Side-chain replacements in a nanobody against an ERCC4 domain-containing protein

The target was an ERCC4 domain-containing protein from a Patescibacteria bacterium, and the binder was a 116-residue nanobody. All structures and effects on binding described here were computed predictions, not measurements.

Target sequence: MKIKLNDPKIGTQPKFEHSFPDGFVLVIDTRENDALFKRPLKGLVTVRNTLATGDYSVRGFENRIAVERKNLSDLLSSLGGNRDRFKKELEKLKEYERKWIFVEATHQEALSYQEYSLMHPNAVRQSIVSIEIRLGIPFYFQPDRRQMERHLIDLFVKYYKVKREG

Starting nanobody: QVQLVESGGGLVRTGGSLRLSCAASGSDFGIFYTKWYRQAPGLQREWIATIDRFGGTEYASSVEGRFTGSRENEETVYLYLNNLEPEDTAVYYCEVTEWWTDETYWGQGTQVTVSS

A model of the two together, with the target as the first chain:
Amino acid sequence: MKIKLNDPKIGTQPKFEHSFPDGFVLVIDTRENDALFKRPLKGLVTVRNTLATGDYSVRGFENRIAVERKNLSDLLSSLGGNRDRFKKELEKLKEYERKWIFVEATHQEALSYQEYSLMHPNAVRQSIVSIEIRLGIPFYFQPDRRQMERHLIDLFVKYYKVKREG
Amino acid sequence: QVQLVESGGGLVRTGGSLRLSCAASGSDFGIFYTKWYRQAPGLQREWIATIDRFGGTEYASSVEGRFTGSRENEETVYLYLNNLEPEDTAVYYCEVTEWWTDETYWGQGTQVTVSS
């Protein structure tokens, strides 16, 4: 089959399709404001519960897998004026088997001068790299919430399946 | 390991100006803030300025209005010394605080001498 440049499928995002394993429950931290998954996904079971750290986890694995979500402003303030709070969060998160910081921005946006922040872009770049290498906490940059939701679910469902196989 | 180098000191006449430099390299997580101190012979080290990660500044009253700190980039901070007086004669030190560890590092100092 040949793909044409004007094919309706070219440039569109794939449908968000998931078959959820029996017993899979997404945990959303009670303090998560403006949470992901505002539109329910068919078959996805969610609960609100207080997490030790992070904003999202999997029931039964709340101390082993976590995602922390930040918008760009939150990331920049965490690297500067809100450092002490962020360090306490990172101290907990680094001990997780699987962990991520999800950022609602592109990587390029995070490395650019911001109108309300004078933090040098190289300081941001080095902090991101150091957090990943020294603490084992990778970043995922995605400005599109639907794509962020998809990636989060893909990670969590795969983790859940892998843990049930062992 | 953070490596810290002060420079820019020297001999200057009363009313003159100097630019001091504090260059910090080797930080894993970056510098949280840089503080400037000075020490005249026989006296205790005196805090004179703080430059934070966002370029915000705070000054001791003895130098406010005459000294200006600025962040050039993630490694380098300047301290501009204007309208210098003989009482400003001292060894000037910078101290940096690493973002993650809270460890502080000191330079070896740079001499500023203000002649009449």
């Amino acid at each position: 089959m040949k793909i044409k440049l004007n094919d309706p499928k070219i440039g569109t995002q794939p449908k968000f399709e998931h078959s959820f394993p029996d017993g899979f429950v997404l945990v959303i931290d009670t303090r998560e404001n403006d949470a992901l998954f505002k539109r329910p996904l068919k078959g996805l079971v969610t609960v609100r519960n207080t997490l030790a750290t992070g904003d999202y986890s999997v029931r039964g694995f709340e101390n082993r897998i976590a995602v922390e979500r930040k918008n760009l402003s939150d990331l920049l303030s965490s690297l500067g004026g809100n450092r002490d709070r962020f360090k306490k969060e990172l101290e907990k998160l680094k001990e997780y088997e699987r962990k991520w910081i999800f950022v609602e921005a592109t990587h390029q946006e995070a490395l650019s001068y911001q109108e309300y922040s004078l933090m040098h872009p190289n300081a941001v770049r080095q902090s991101i790299v150091s957090i990943e290498i020294r603490l084992g906490i990778p970043f995922y940059f995605q400005p599109d919430r639907r794509q962020m939701e998809r990636h989060l679910i893909d990670l969590f469902v795969k983790y859940y399946k892998v843990k049930r196989e062992g | 390991q953070v490596q810290l180098v002060e420079s820019g000191g020297g001999l200057v006449r009363t009313g003159g100006s100097l630019r001091l430099s504090c260059a910090a390299s080797g930080s894993d997580f970056g510098i949280f803030y840089t503080k400037w101190y000075r020490q005249a012979p026989g006296l205790q080290r005196e805090w004179i300025a703080t430059i934070d990660r966002f370029g915000g500044t705070e000054y001791a009253s003895s130098v406010e209005g005459r000294f200006t700190g600025s962040r050039e980039n993630e490694e380098t901070v300047y301290l501009y010394l204007n309208n210098l007086e003989p009482e400003d004669t001292a060894v000037y030190y910078c101290e940096v605080t690493e973002w993650w560890t809270d460890e502080t590092y000191w330079g070896q100092g740079t001499q500023v001498t203000v002649s009449s």

Residues are numbered sequentially along each chain, without antibody-specific numbering. The starting design, the first lead, lay across a mostly helical surface. In CDR1, Asp28 formed a salt bridge with target Arg134, Phe29 rested against target Ser130, Ile131 and Arg134, and Phe32 leaned on target Arg83. In CDR2, Arg53 hydrogen-bonded to target Leu79 and Ser127, while Phe54 covered target loop residues Gly80 and Met119. In CDR3, Trp99 and Trp100 lay along the target's Leu79 to Glu91 stretch, and Asp102 paired with target Arg83 and Lys87. Framework residues Asn73 and Glu74 met the target around His120 and Asn122.

Design 1. With p.Phe29Leu and p.Asp102Glu, the predicted association was far weaker than in the current lead. No reliable pose emerged. Leucine offered less surface than the ring to target Ile131 and Arg134, and glutamate's extra carbon may have misplaced the charge that paired with target Arg83 and Lys87.

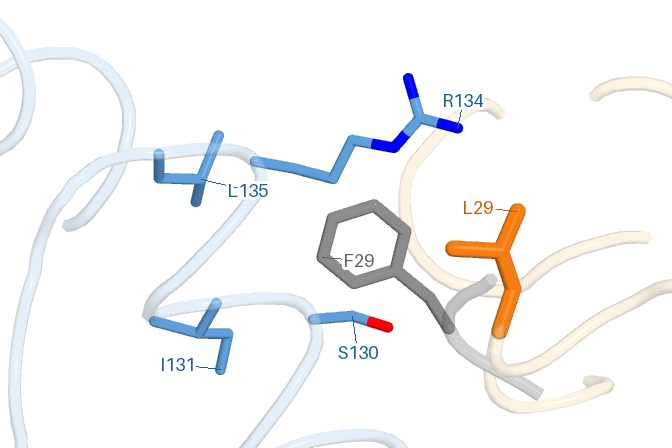
Replacement p.Phe29Leu, overlaid on the earlier design's pose near target Ser130, Ile131 and Arg134, with the old side chain gray, the new one orange and target residues blue. The close-ups each come from a single predicted structure, whose polar contacts are dashed; the text counts only contacts that most of the models share.

Design 2. Carrying p.Phe32Tyr and p.Trp100Phe, the nanobody was predicted to bind more loosely than the current lead. Its position was uncertain. Tyrosine retained a ring for target Arg83, whereas phenylalanine may have been too small to span target Lys87, Leu90, Glu91 and Leu135 as Trp100 had.

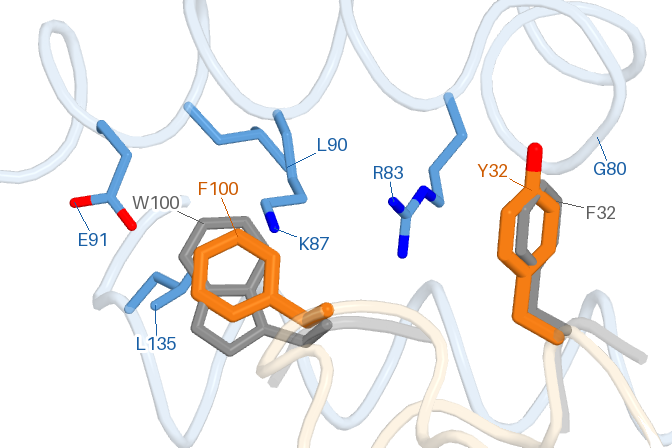
Replacements p.Trp100Phe and p.Phe32Tyr with target Arg83, Lys87, Leu90 and Leu135.

Design 3. For p.Arg53Val with p.Trp99Asn, the modelled interface was far poorer than the current lead's. The binder could not be placed with confidence. Both original residues had hydrogen-bonded to the backbone of target Leu79. Valine's side chain could not do so, and asparagine lacked the broad ring that had met target Phe86.

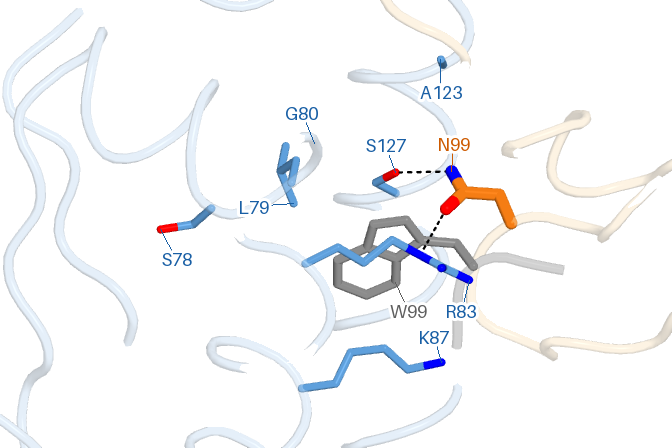
Replacement p.Trp99Asn with target Leu79, Arg83 and Lys87.

Design 4. Under p.Phe29Arg and p.Phe32Leu, predicted affinity fell far below the current lead's. No dependable arrangement was found. Arg29 would have brought positive charge beside target Arg134 and nonpolar Ile131, while Leu32 gave up the flat face that had rested on target Arg83. Either could have contributed.

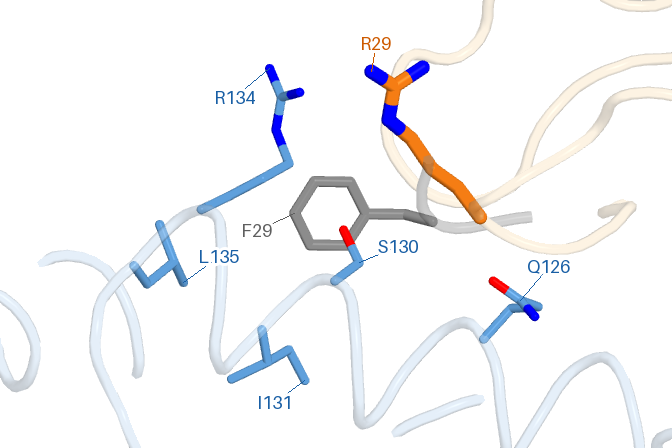
Replacement p.Phe29Arg with target Ser130, Ile131 and Arg134.

Design 5. The affinity of the p.Phe29Asn, p.Asp102Thr design was estimated to be far lower than the current lead's. Its pose remained unresolved. Small, polar asparagine was presumably a poor cover for target Ile131, and neutral threonine could not form salt bridges with target Arg83 and Lys87.

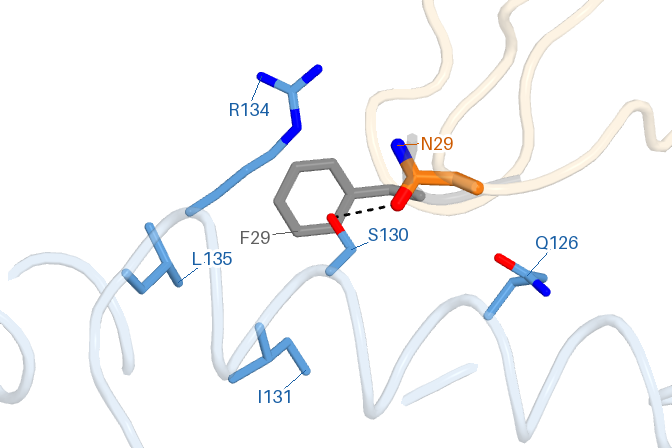
Replacement p.Phe29Asn with target Ser130, Ile131 and Arg134.

Design 6. The design combining p.Arg53Lys and p.Trp99Asp was expected to bind far less strongly than the current lead. It had no trustworthy pose. Lysine kept the charge but not arginine's forked hydrogen-bonding tip. Aspartate, despite basic neighbours on the target, probably suited the nonpolar surface of target Leu79 and Phe86 badly.

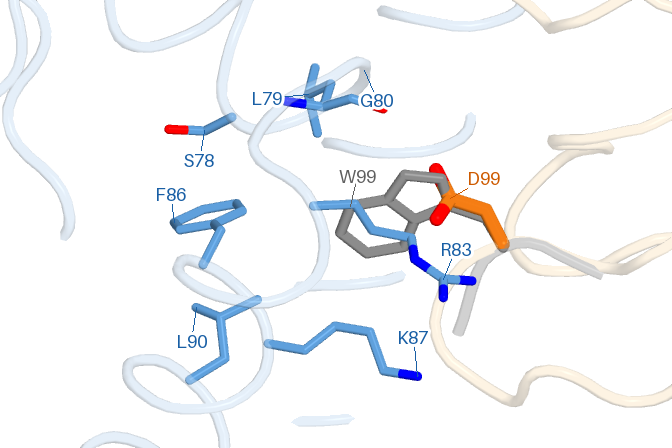
Replacement p.Trp99Asp, overlaid on the earlier design's pose near target Leu79, Arg83 and Phe86.

Design 7. With p.Asp28Arg and p.Phe54Tyr, the computed association was far weaker than in the current lead. The binder's placement was doubtful. Reversing the charge opposite target Arg134 plausibly turned attraction into repulsion. Any effect of the added hydroxyl near target Gly80 and Met119 could not be separated from this.

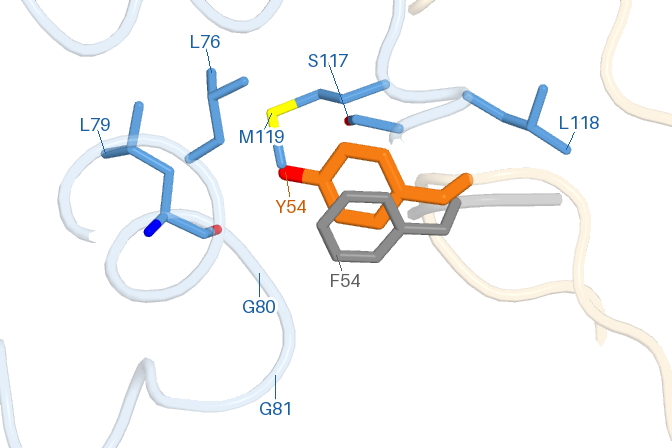
Replacement p.Phe54Tyr, overlaid on the earlier design's pose near target Gly80, Gly81 and Met119.

Design 8. Given p.Phe29Asp and p.Trp99Phe, the nanobody was predicted to bind more loosely than the current lead. No convincing pose resulted. Asp29 put a charge where a ring had covered target Ile131. Phe99 remained aromatic but lacked the indole NH, the likely hydrogen-bond donor to the backbone of target Leu79.

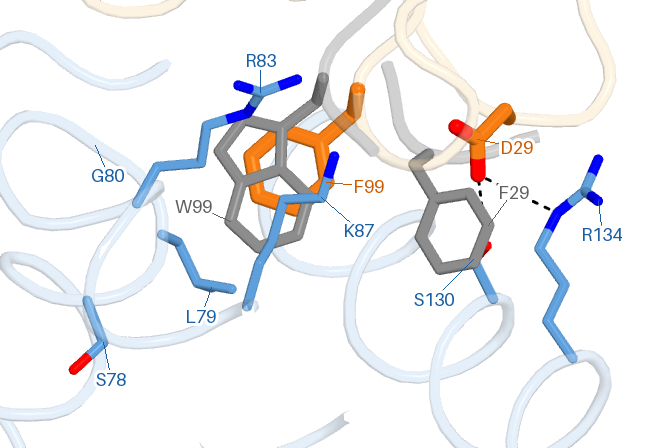
Replacements p.Trp99Phe and p.Phe29Asp with target Leu79, Arg83, Ser130 and Arg134.

Design 9. For p.Phe32Tyr with p.Phe54Ile, the modelled interface was better than the current lead's. Tyr32 still lay against target Arg83. Ile54 kept target Met119 but left Gly80, and binder Trp99 ceased to lean on target Lys87. These contacts did not explain the gain, though tyrosine's acceptance here suggested that p.Trp100Phe had caused design 2's setback. Both replacements were carried forward.

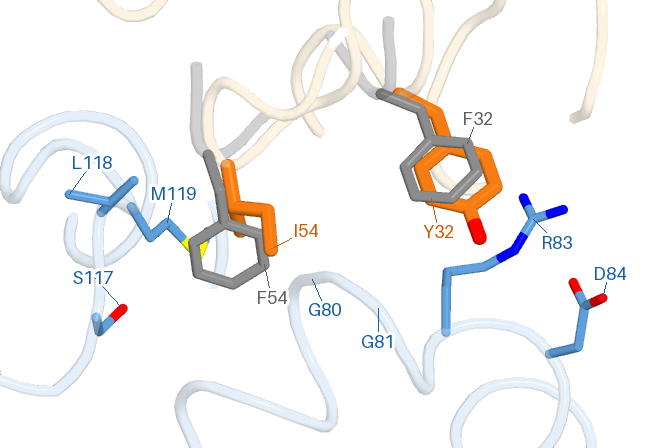
Replacements p.Phe54Ile and p.Phe32Tyr with target Gly80, Arg83 and Met119.

Design 10. Under p.Asp28Asn and p.Trp99Tyr, predicted affinity dropped far below the current lead's. The complex had no well-defined geometry. Asparagine preserved aspartate's shape without the charge that attracted target Arg134. Tyrosine's ring and donor were arranged differently from tryptophan's, perhaps fitting less well among target Leu79, Arg83, Phe86 and Leu90.

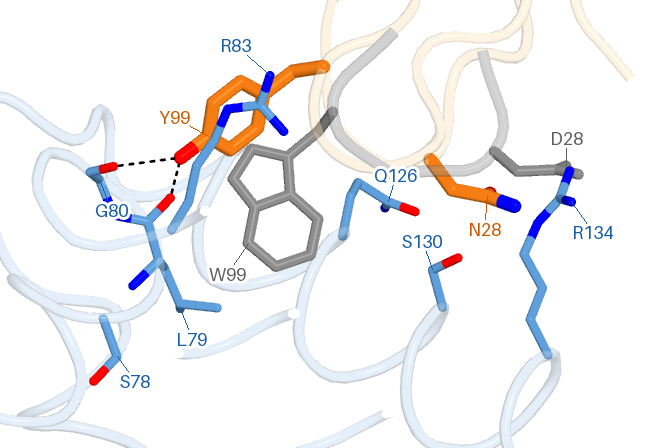
Replacements p.Trp99Tyr and p.Asp28Asn with target Leu79, Arg83, Ser130 and Arg134.

Design 11. The affinity of the p.Asp28Tyr, p.Tyr32Lys design was estimated to be far lower than the current lead's. Where it sat was unclear. Tyr28 could not preserve the salt bridge to target Arg134, and Lys32 substituted a potentially repulsive charge for the ring beside target Arg83.

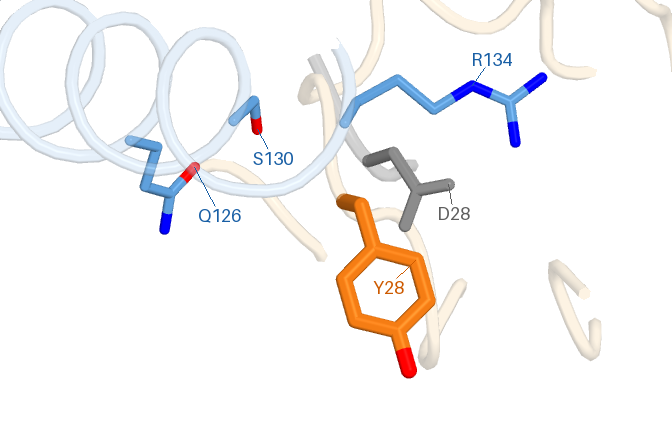
Replacement p.Asp28Tyr with target Gln126, Ser130 and Arg134.

Design 12. The design combining p.Ser27Ala and p.Glu103Asp was expected to bind more strongly than the current lead. Like the serine before it, Ala27 in CDR1 hydrogen-bonded through its backbone to target Gln126, which required no hydroxyl. Position 103 in CDR3 had no lasting target contact with either acid. The contacts thus left the gain unexplained. This design became the current lead.

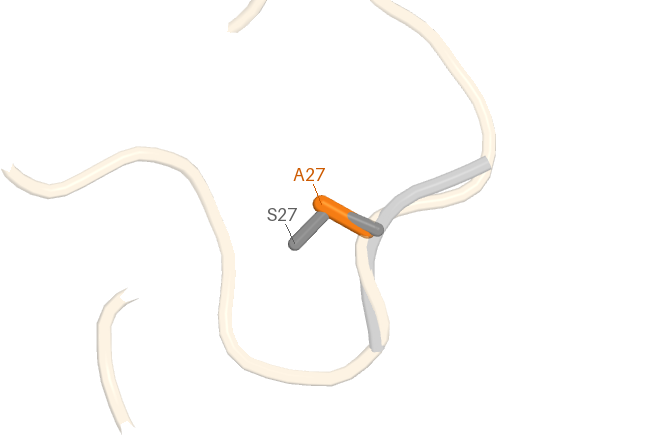
Replacement p.Ser27Ala, with no target residue near enough to be drawn.

Design 13. With p.Asp28Tyr and p.Arg53Lys, the predicted association was far weaker than in the current lead. Tyr28 lay against target Arg134 and hydrogen-bonded to it through the backbone, but the salt bridge and the bond to target Ser130 disappeared. Lys53 retained target Met119 and Ser127 while losing the bond to Leu79. Elsewhere, Ala27 released target Gln126, and Glu74 shifted its packing from target Asn122 to Gln126. The new contacts apparently could not make up for the lost polar ones.

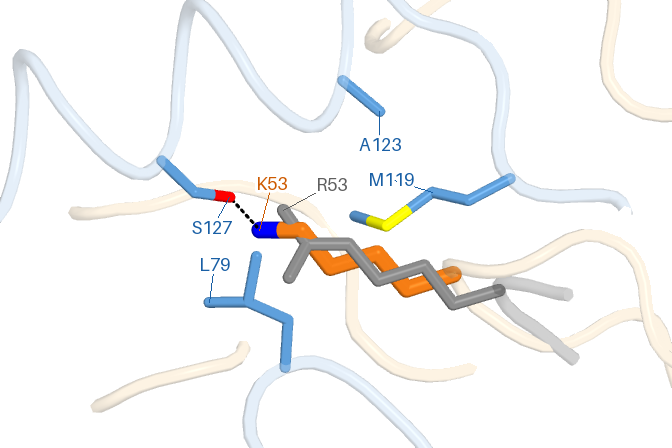
Replacement p.Arg53Lys with target Leu79, Met119 and Ser127.

Design 14. Bearing p.Trp99Met and p.Trp100Leu, the nanobody was predicted to bind far more loosely than the current lead. No credible pose was obtained. Both new side chains were nonpolar, so hydrophobicity alone seemed insufficient to replace two broad, rigid rings against target Leu79, Phe86, Leu90 and Leu135.

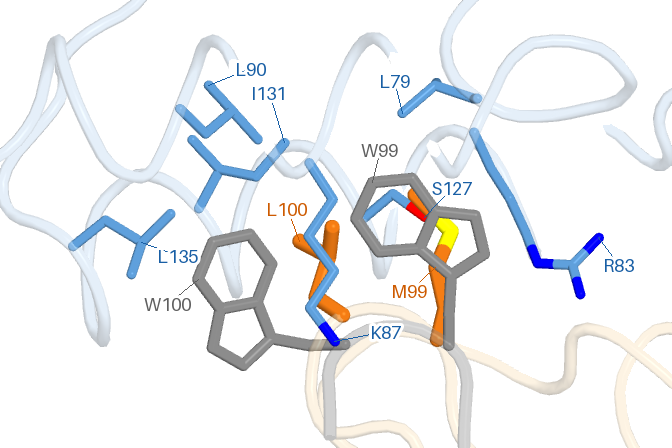
Replacements p.Trp100Leu and p.Trp99Met with target Leu79, Lys87, Leu90 and Leu135.

Design 15. For p.Asp52Ser with p.Ile54Trp, the modelled interface was better than the current lead's. Ile54 had met only target Met119, whereas Trp54 also covered Gly80 and Gly81, whose exposed backbone plausibly suited a flat ring. Binder Phe29 also regained its starting backbone hydrogen bond to target Ser127. Position 52 in CDR2 had no persistent contact before or after, although an indirect contribution remained possible. Both replacements entered the current lead.

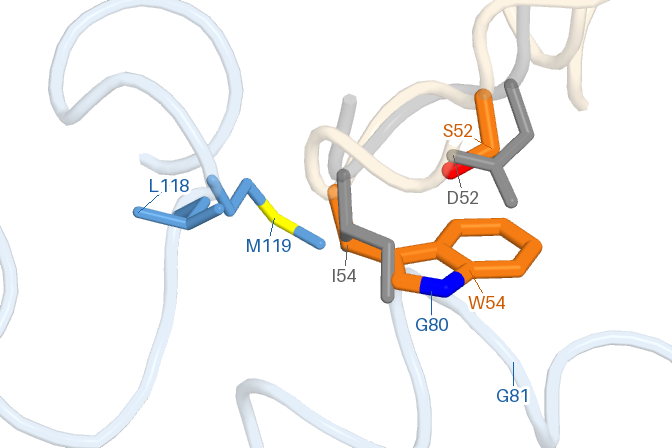
Replacements p.Ile54Trp and p.Asp52Ser with target Gly80, Gly81, Leu118 and Met119.

Design 16. Under p.Ala27Ile and p.Asp102Asn, predicted affinity went down relative to the current lead. Ile27 kept the backbone bond to target Gln126, but Asn102 exchanged the salt bridges with target Arg83 and Lys87 for a hydrogen bond to Arg83. Arg53 newly touched target Gly80, and Trp99 reached target Ile131. The missing charge was the likelier cause and presumably outweighed these additions.

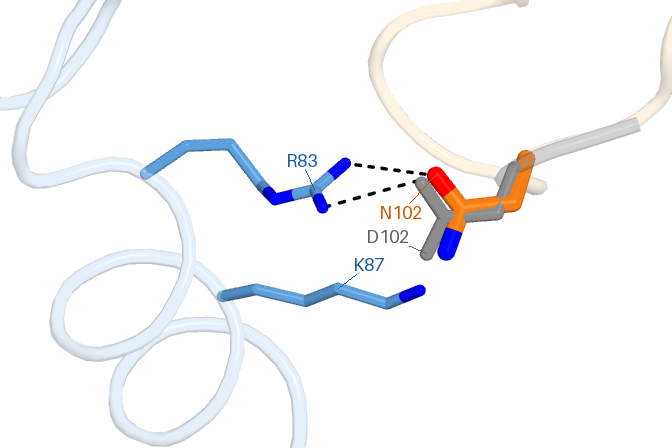
Replacement p.Asp102Asn with target Arg83 and Lys87.

The best design overall was design 15, which carried p.Ser27Ala, p.Phe32Tyr, p.Asp52Ser, p.Phe54Trp and p.Glu103Asp relative to the start. Its interface was confidently modelled, and its predicted binding was far better than the starting nanobody's.

Final nanobody: QVQLVESGGGLVRTGGSLRLSCAASGADFGIYYTKWYRQAPGLQREWIATISRWGGTEYASSVEGRFTGSRENEETVYLYLNNLEPEDTAVYYCEVTEWWTDDTYWGQGTQVTVSS

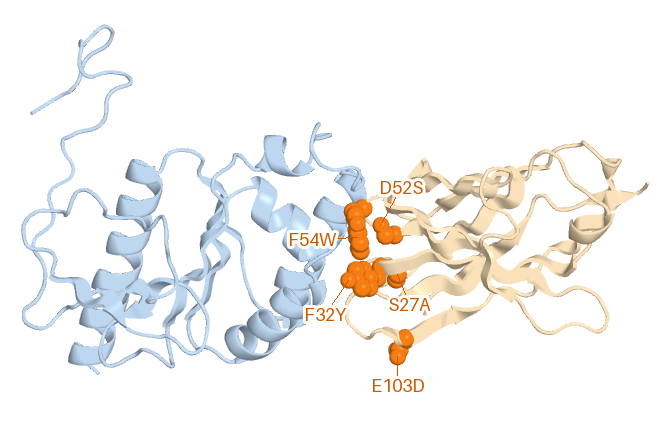
The whole final complex, with the target pale blue, the binder pale orange and side chains that differ from the start shown as orange spheres.

Because replacements came in pairs, each position's preference remained an inference. The predictions favored large aromatics over the target's nonpolar helical surface: Phe29 against target Ile131 and Leu135, Trp99 against target Leu79 and Phe86, and Trp100 against target Leu90 and Leu135. They also favored Asp28 opposite target Arg134, Asp102 opposite target Arg83 and Lys87, and Arg53 bridging target Leu79 and Ser127. Every design that altered one of these six binder residues fared worse, even with a similar side chain.

The room for change lay around that core. The predictions favored a ring at binder position 32 beside target Arg83, tryptophan at 54 over the target's Gly80, Gly81 and Met119, and accepted small replacements at 27, 52 and 103. They argued against shrinking the core aromatics, neutralizing the two aspartates, or placing positive charge against the target's arginines.